# Fitting a nanobody to a DUF4325 domain-containing protein

A lone tryptophan stands out among the many charged side chains of a largely helical site on the target, a DUF4325 domain-containing protein from Pseudomonadota. The binder is a 120-residue nanobody. All structures and outcomes here are computed predictions, with no binding experiments behind them.

Target sequence: MTKIIRIAQDFSDVPSGRHLADGEFSGERFREEWLVPALEKEDVVDVVFDDAEGYGSSFLEEAFGGLVRAHGYTKEFLAKHLRLIAESRAAQRYRRVAQSVIDEALVTAGRE

Starting binder: QVQLVESGGALVQPGGSLRLSCAASGRTDGSTAMRWYRQAPGKEREWVAYIFFVSGKTLYEDSVKGRFTISRDDARNTVYLQMNSLKPEDTAVYYCAATDIDSPNAKVYWGQGTQVTVSS

Numbering runs sequentially along each chain and follows no antibody scheme. The tryptophan is target W34, which meets the binder's CDR3 loop. Its neighbour E33 meets both CDR1 and CDR3, while CDR2 spreads across target residues from L20 to E40. Each candidate makes one mutation in the incumbent, the best design so far.

## Candidate 1: D29M

Binder D29, in CDR1, only grazes target K41. With D29M, would the binder hold the target more firmly?

Prediction: No, far less firmly. The variant has no reliable modelled pose, and so faint a contact does not explain the loss. Aspartate may support the loop's shape or offer a longer-range attraction to the lysine.

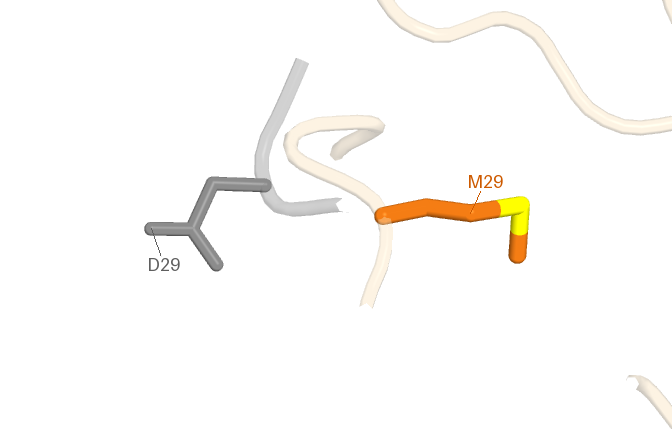
Close-up of D29M, with the old side chain gray and the new one orange; target residues, blue in these views, are too distant to be drawn here. These views use one predicted model apiece and draw its polar contacts as dashes; the text goes by what most predictions agree on, which may be fewer bonds.

## Candidate 2: Y50Q

Binder Y50, in CDR2, rests against target L20 and R29. Does Y50Q improve binding?

Prediction: No, computed binding is much worse, and the binder cannot be placed with confidence. Glutamine probably lacks the broad, flat surface that tyrosine presents to the leucine and the arginine.

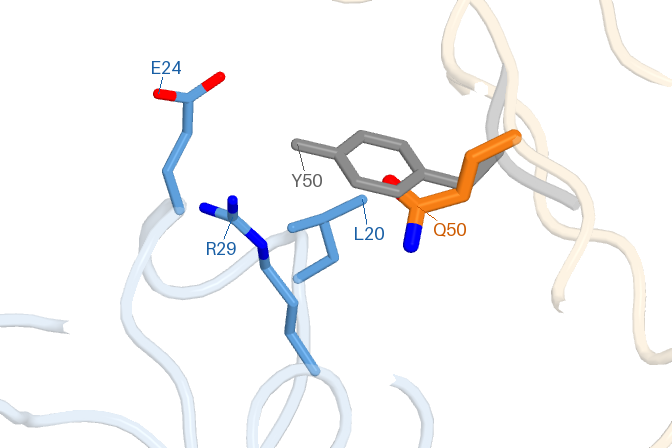
Y50Q overlaid on the incumbent's pose, with target L20, E24 and R29.

## Candidate 3: A106R

Binder A106, in CDR3, sits against target D10 and W34. Is the A106R variant a worse binder than the incumbent?

Prediction: Yes, it is expected to be far worse, and no dependable complex emerges. Arginine could in principle pair with target D10, but the space beside the tryptophan may be too tight for such a long side chain.

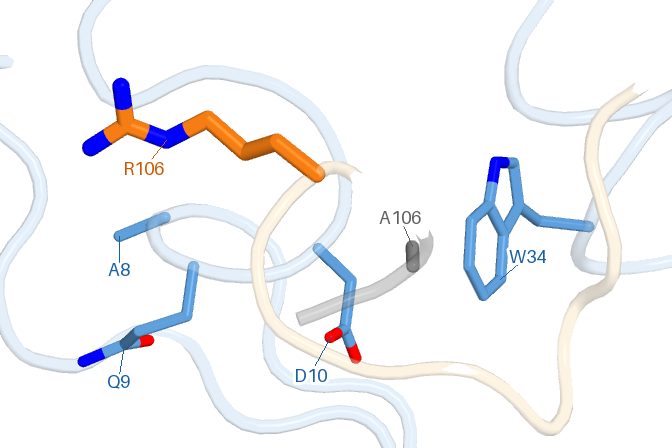
A106R overlaid on the incumbent's pose, with target A8, Q9, D10 and W34.

## Candidate 4: R35T

Binder R35, in CDR1, forms a salt bridge with target E33 but lies near the like charge of target R29. What does R35T do to binding strength?

Prediction: Modelled strength falls sharply, so the starting design remains the incumbent. The variant's pose is uncertain. Threonine is short and neutral, and losing the salt bridge likely costs more than relieving the repulsion gains.

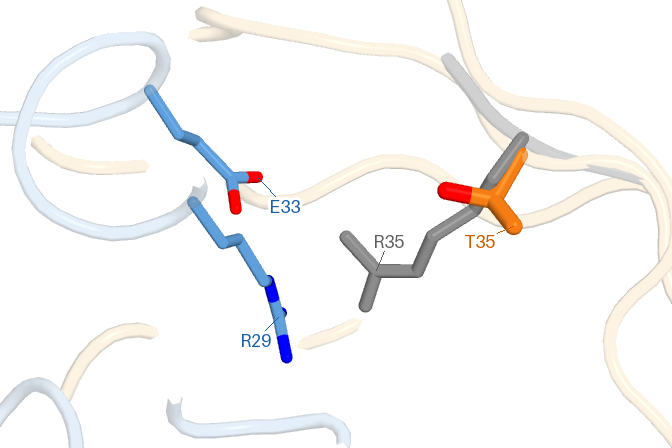
R35T overlaid on the incumbent's pose, with target R29 and E33.

## Candidate 5: L59V

Binder L59, in CDR2, contacts target L20 and E28. How does L59V affect complex formation?

Prediction: Complex formation is predicted to be strongly favoured, and L59V is carried forward. Valine keeps the contact with target L20 and gives up E28. Nearby, binder F52 reaches L20, while binder W47 touches target E24 and binder Y50 hydrogen-bonds to it. Binder V54 loses target E40, and binder T99 loses its hydrogen bond to target E33. The shorter side chain plausibly lets the aromatic residues settle more closely around L20 and E24.

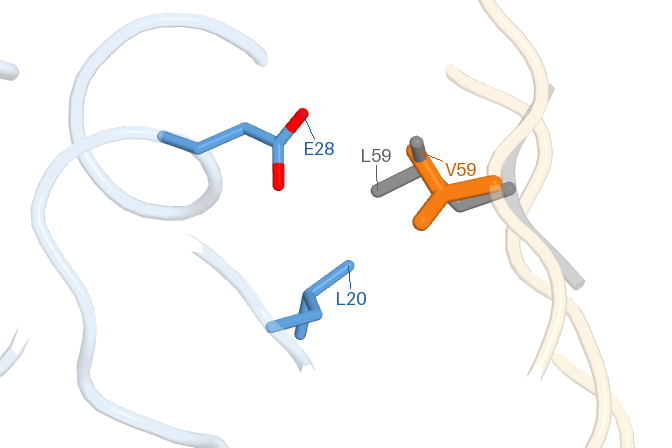
Close-up of L59V with target L20 and E28.

## Candidate 6: D100V

Binder D100, in CDR3, has no lasting contact with the target. Would D100V give the binder a firmer hold?

Prediction: No, the expected hold is far weaker, with no trustworthy pose. Target contacts cannot account for this. Aspartate may help shape CDR3 so that its neighbours can reach the target.

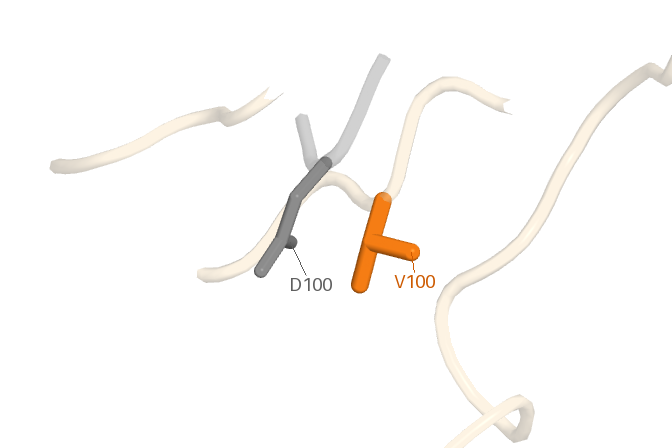
Close-up of D100V, with no target residue near enough to draw.

## Candidate 7: F52G

Binder F52, in CDR2, lies against target L20, R29, E32 and E33. Does F52G make for better binding?

Prediction: No, computed binding drops steeply, and the arrangement of the complex is unresolved. Glycine removes a ring that spans much of the site, probably leaving a gap and loosening the backbone too.

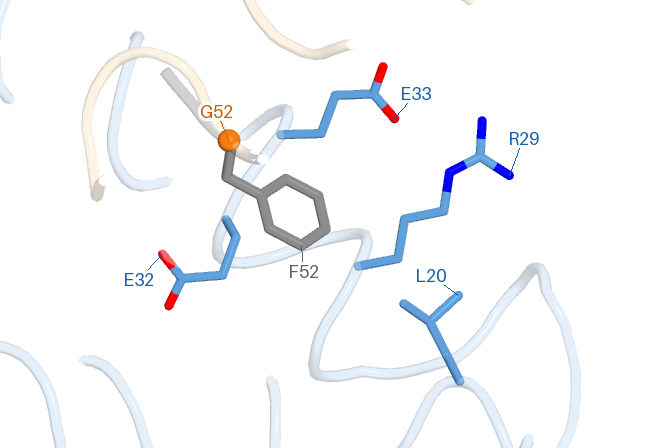
F52G overlaid on the incumbent's pose, with target L20, R29, E32 and E33.

## Candidate 8: D102F

In the incumbent, binder D102 of CDR3 makes a salt bridge with target K3. Does the D102F variant bind less well?

Prediction: Yes, it is predicted to be worse. Phenylalanine leans on target K41 and E42. Binder V54 gains target V36, and binder T99 touches and hydrogen-bonds to target E33, but binder A106 comes away from target D10 and W34. The new contacts apparently fail to repay the lost charge pair and CDR3 packing.

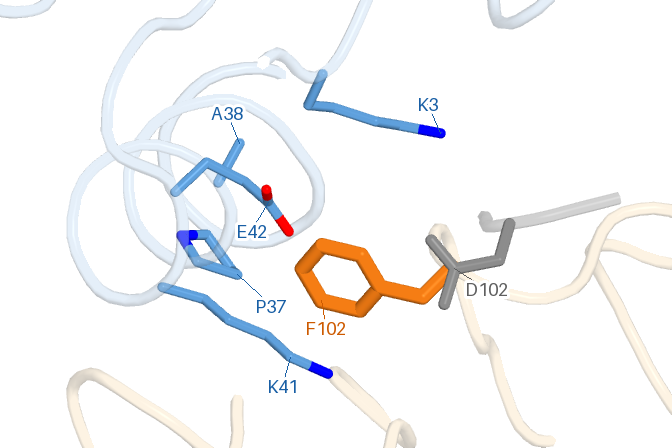
Close-up of D102F with target K3, P37, A38, K41 and E42.

## Candidate 9: T99N

Binder T99, in CDR3, now only brushes target R29, E33 and W34. What is the impact of T99N on binding strength?

Prediction: Modelled strength decreases greatly. Asparagine presses against target E33 and hydrogen-bonds to it, and binder V54 gains target V36 and E40. However, the contacts that binder W47, Y50 and F52 acquired with L59V all disappear. The local gain may shift the binder away from the more valuable patch at target L20 and E24.

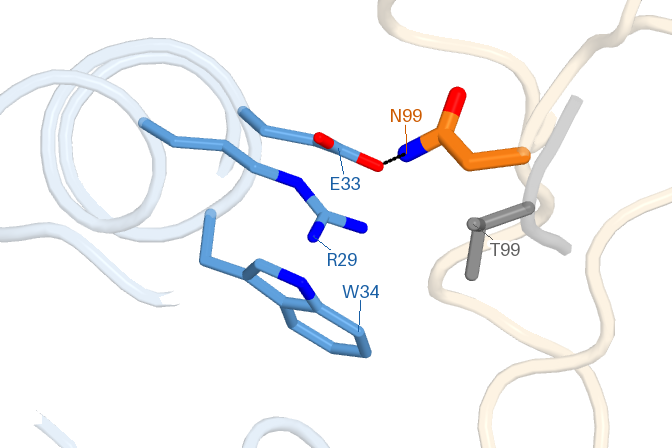
Close-up of T99N with target R29, E33 and W34.

## Candidate 10: S31I

Binder S31, in CDR1, makes no consistent target contact. What does S31I mean for complex formation?

Prediction: The complex is expected to be favoured, and S31I joins L59V in the incumbent. Isoleucine makes no consistent contact either, so the interface leaves the gain unexplained. A branched side chain might steady the loop.

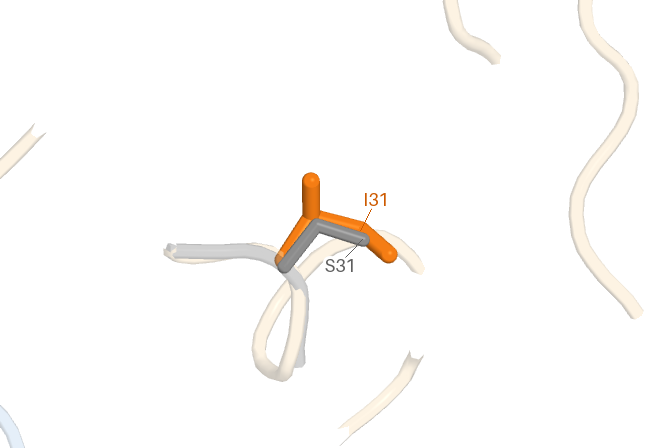
Close-up of S31I, with no target residue near enough to draw.

## Candidate 11: N105P

Binder N105, in CDR3, lightly touches target Q9 and D10. Would the binder grip more firmly with N105P?

Prediction: Yes, the modelled grip is firmer, and N105P is kept alongside S31I/L59V. Proline touches the same residues just as lightly, but the backbone of neighbouring binder A106 gains a hydrogen bond to target D10. Proline restricts backbone rotation and may hold the loop in a shape suited to that bond.

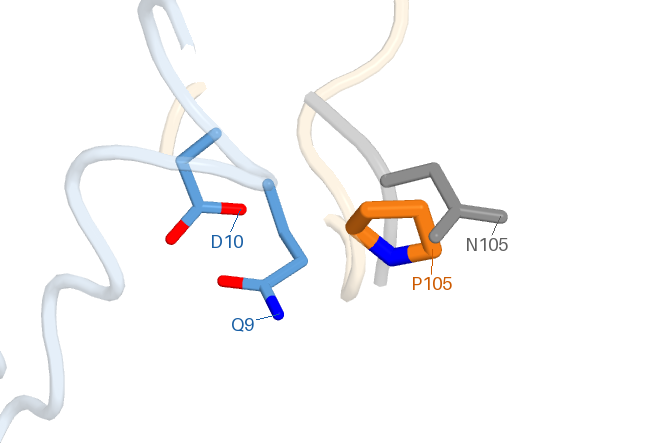
Close-up of N105P with target Q9 and D10.

## Candidate 12: V59L

Binder V59 rests on target L20. Does V59L, which restores the starting residue, improve binding in the present incumbent?

Prediction: No, computed binding is worse, and valine stays. Leucine contacts both target L20 and E28 again, while binder F52 loses L20. This mirrors candidate 5 and suggests that the longer side chain keeps F52 from seating fully.

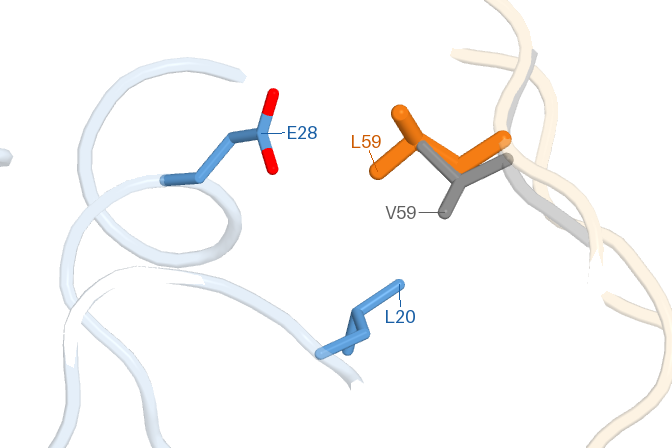
Close-up of V59L with target L20 and E28.

## Candidate 13: F52R

The ring of binder F52 touches target L20 and R29 as well as the acidic E32 and E33. Is F52R worse at binding than the incumbent?

Prediction: Yes, it is predicted to be much worse, and no convincing pose is found. Although arginine complements the glutamates in charge, it would also approach target R29. As with glycine, loss of the nonpolar ring is a likely cause.

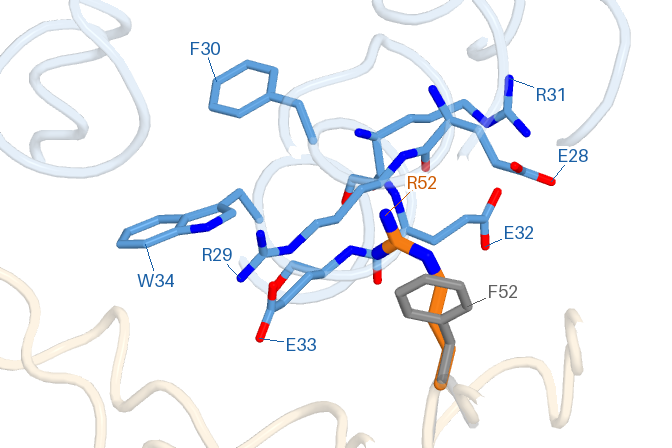
F52R overlaid on the incumbent's pose, with target residues E28 through W34.

## Candidate 14: V54I

Binder V54, in CDR2, nestles against target V36 and P37. How does V54I change binding strength?

Prediction: Expected strength is about the same, and the incumbent keeps valine. Isoleucine touches the same target residues. This nonpolar patch seems to have room for an extra carbon without rewarding it.

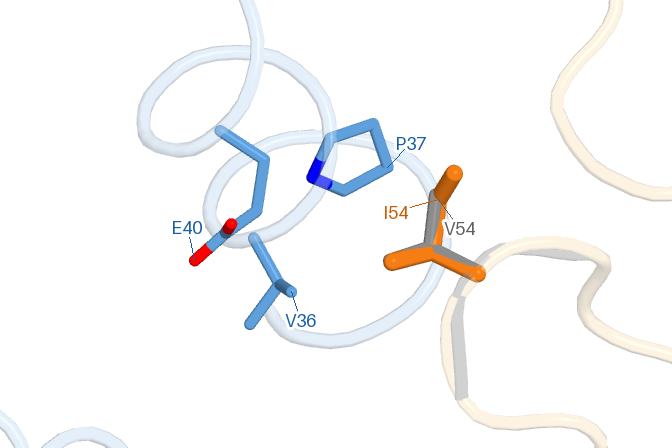
Close-up of V54I with target V36, P37 and E40.

## Candidate 15: F52D

Binder F52 contacts the positively charged target R29, along with L20, E32 and E33. What effect does F52D have on complex formation?

Prediction: The complex is computed to be strongly disfavoured, with no secure placement of the binder. Aspartate could pair with R29, but it would face the glutamates and offer little to L20. Neutral, positive and negative replacements all fare badly, which points to the ring's bulk and shape as the shared loss.

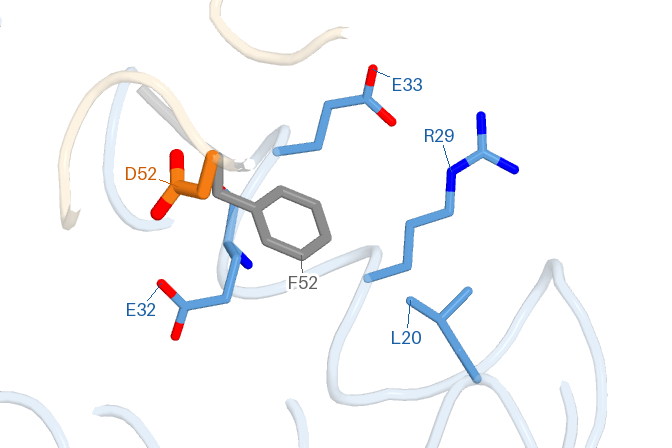
F52D overlaid on the incumbent's pose, with target L20, R29, E32 and E33.

## Candidate 16: Y50V

Binder Y50 lies against target L20 and R29 and now also hydrogen-bonds to target E24. Would the binder hold on more firmly with Y50V?

Prediction: No, the predicted hold is far weaker. Valine scarcely reaches target L20. Binder R35 gains contact with target R29 and binder T99 with target W34, but binder W47 loses target E24 and binder A106 loses W34. Together with Y50Q, this suggests that neither a polar nor a small nonpolar side chain replaces tyrosine's ring and reach.

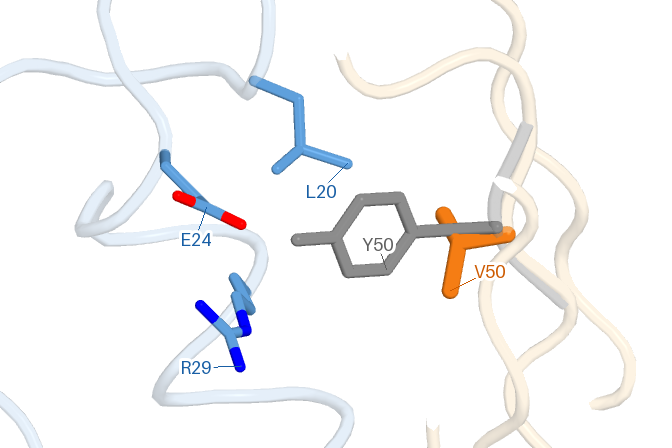
Close-up of Y50V with target L20, E24 and R29.

## Which design ranks highest?

The best design is S31I/L59V/N105P. It is predicted to bind far better than the start, and its interface is modelled with confidence.

Final binder: QVQLVESGGALVQPGGSLRLSCAASGRTDGITAMRWYRQAPGKEREWVAYIFFVSGKTVYEDSVKGRFTISRDDARNTVYLQMNSLKPEDTAVYYCAATDIDSPPAKVYWGQGTQVTVSS

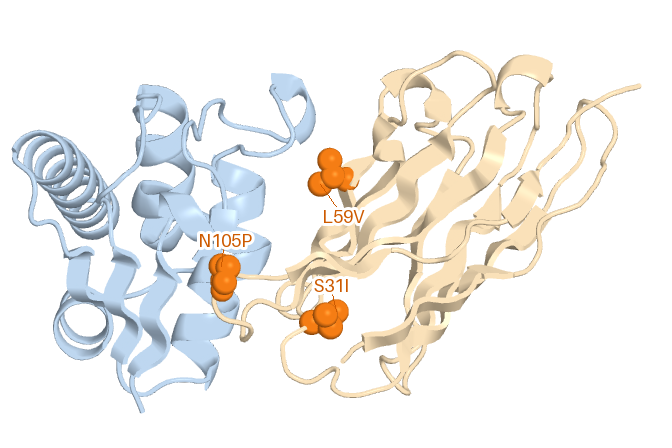
The whole final complex, with the target pale blue, the binder pale orange and the S31I/L59V/N105P side chains as orange spheres.

## What does this target want from a binder?

The predictions favour aromatic side chains over target L20 and R29: tyrosine at binder position 50, which also hydrogen-bonds to target E24, and phenylalanine at 52. Beside them, valine suits position 59 better than leucine. Valine and isoleucine serve about equally at 54, against target V36 and P37.

They also favour complementary charges, with binder R35 facing target E33 and binder D102 facing target K3 and K41. Binder K57 pairs with target E28, though no candidate tests it.

Near target D10 and W34, the preferred binder residues are proline at 105 and a small alanine at 106. Binder D29, I31 and D100 are favoured over the alternatives tried despite little or no target contact, perhaps through loop shape.

The predictions argue against removing the rings at binder 50 and 52, giving up the salt bridges at 35 and 102, or placing arginine at 106. They also discourage asparagine at 99, whose added hydrogen bond comes with lost contacts around target L20 and E24.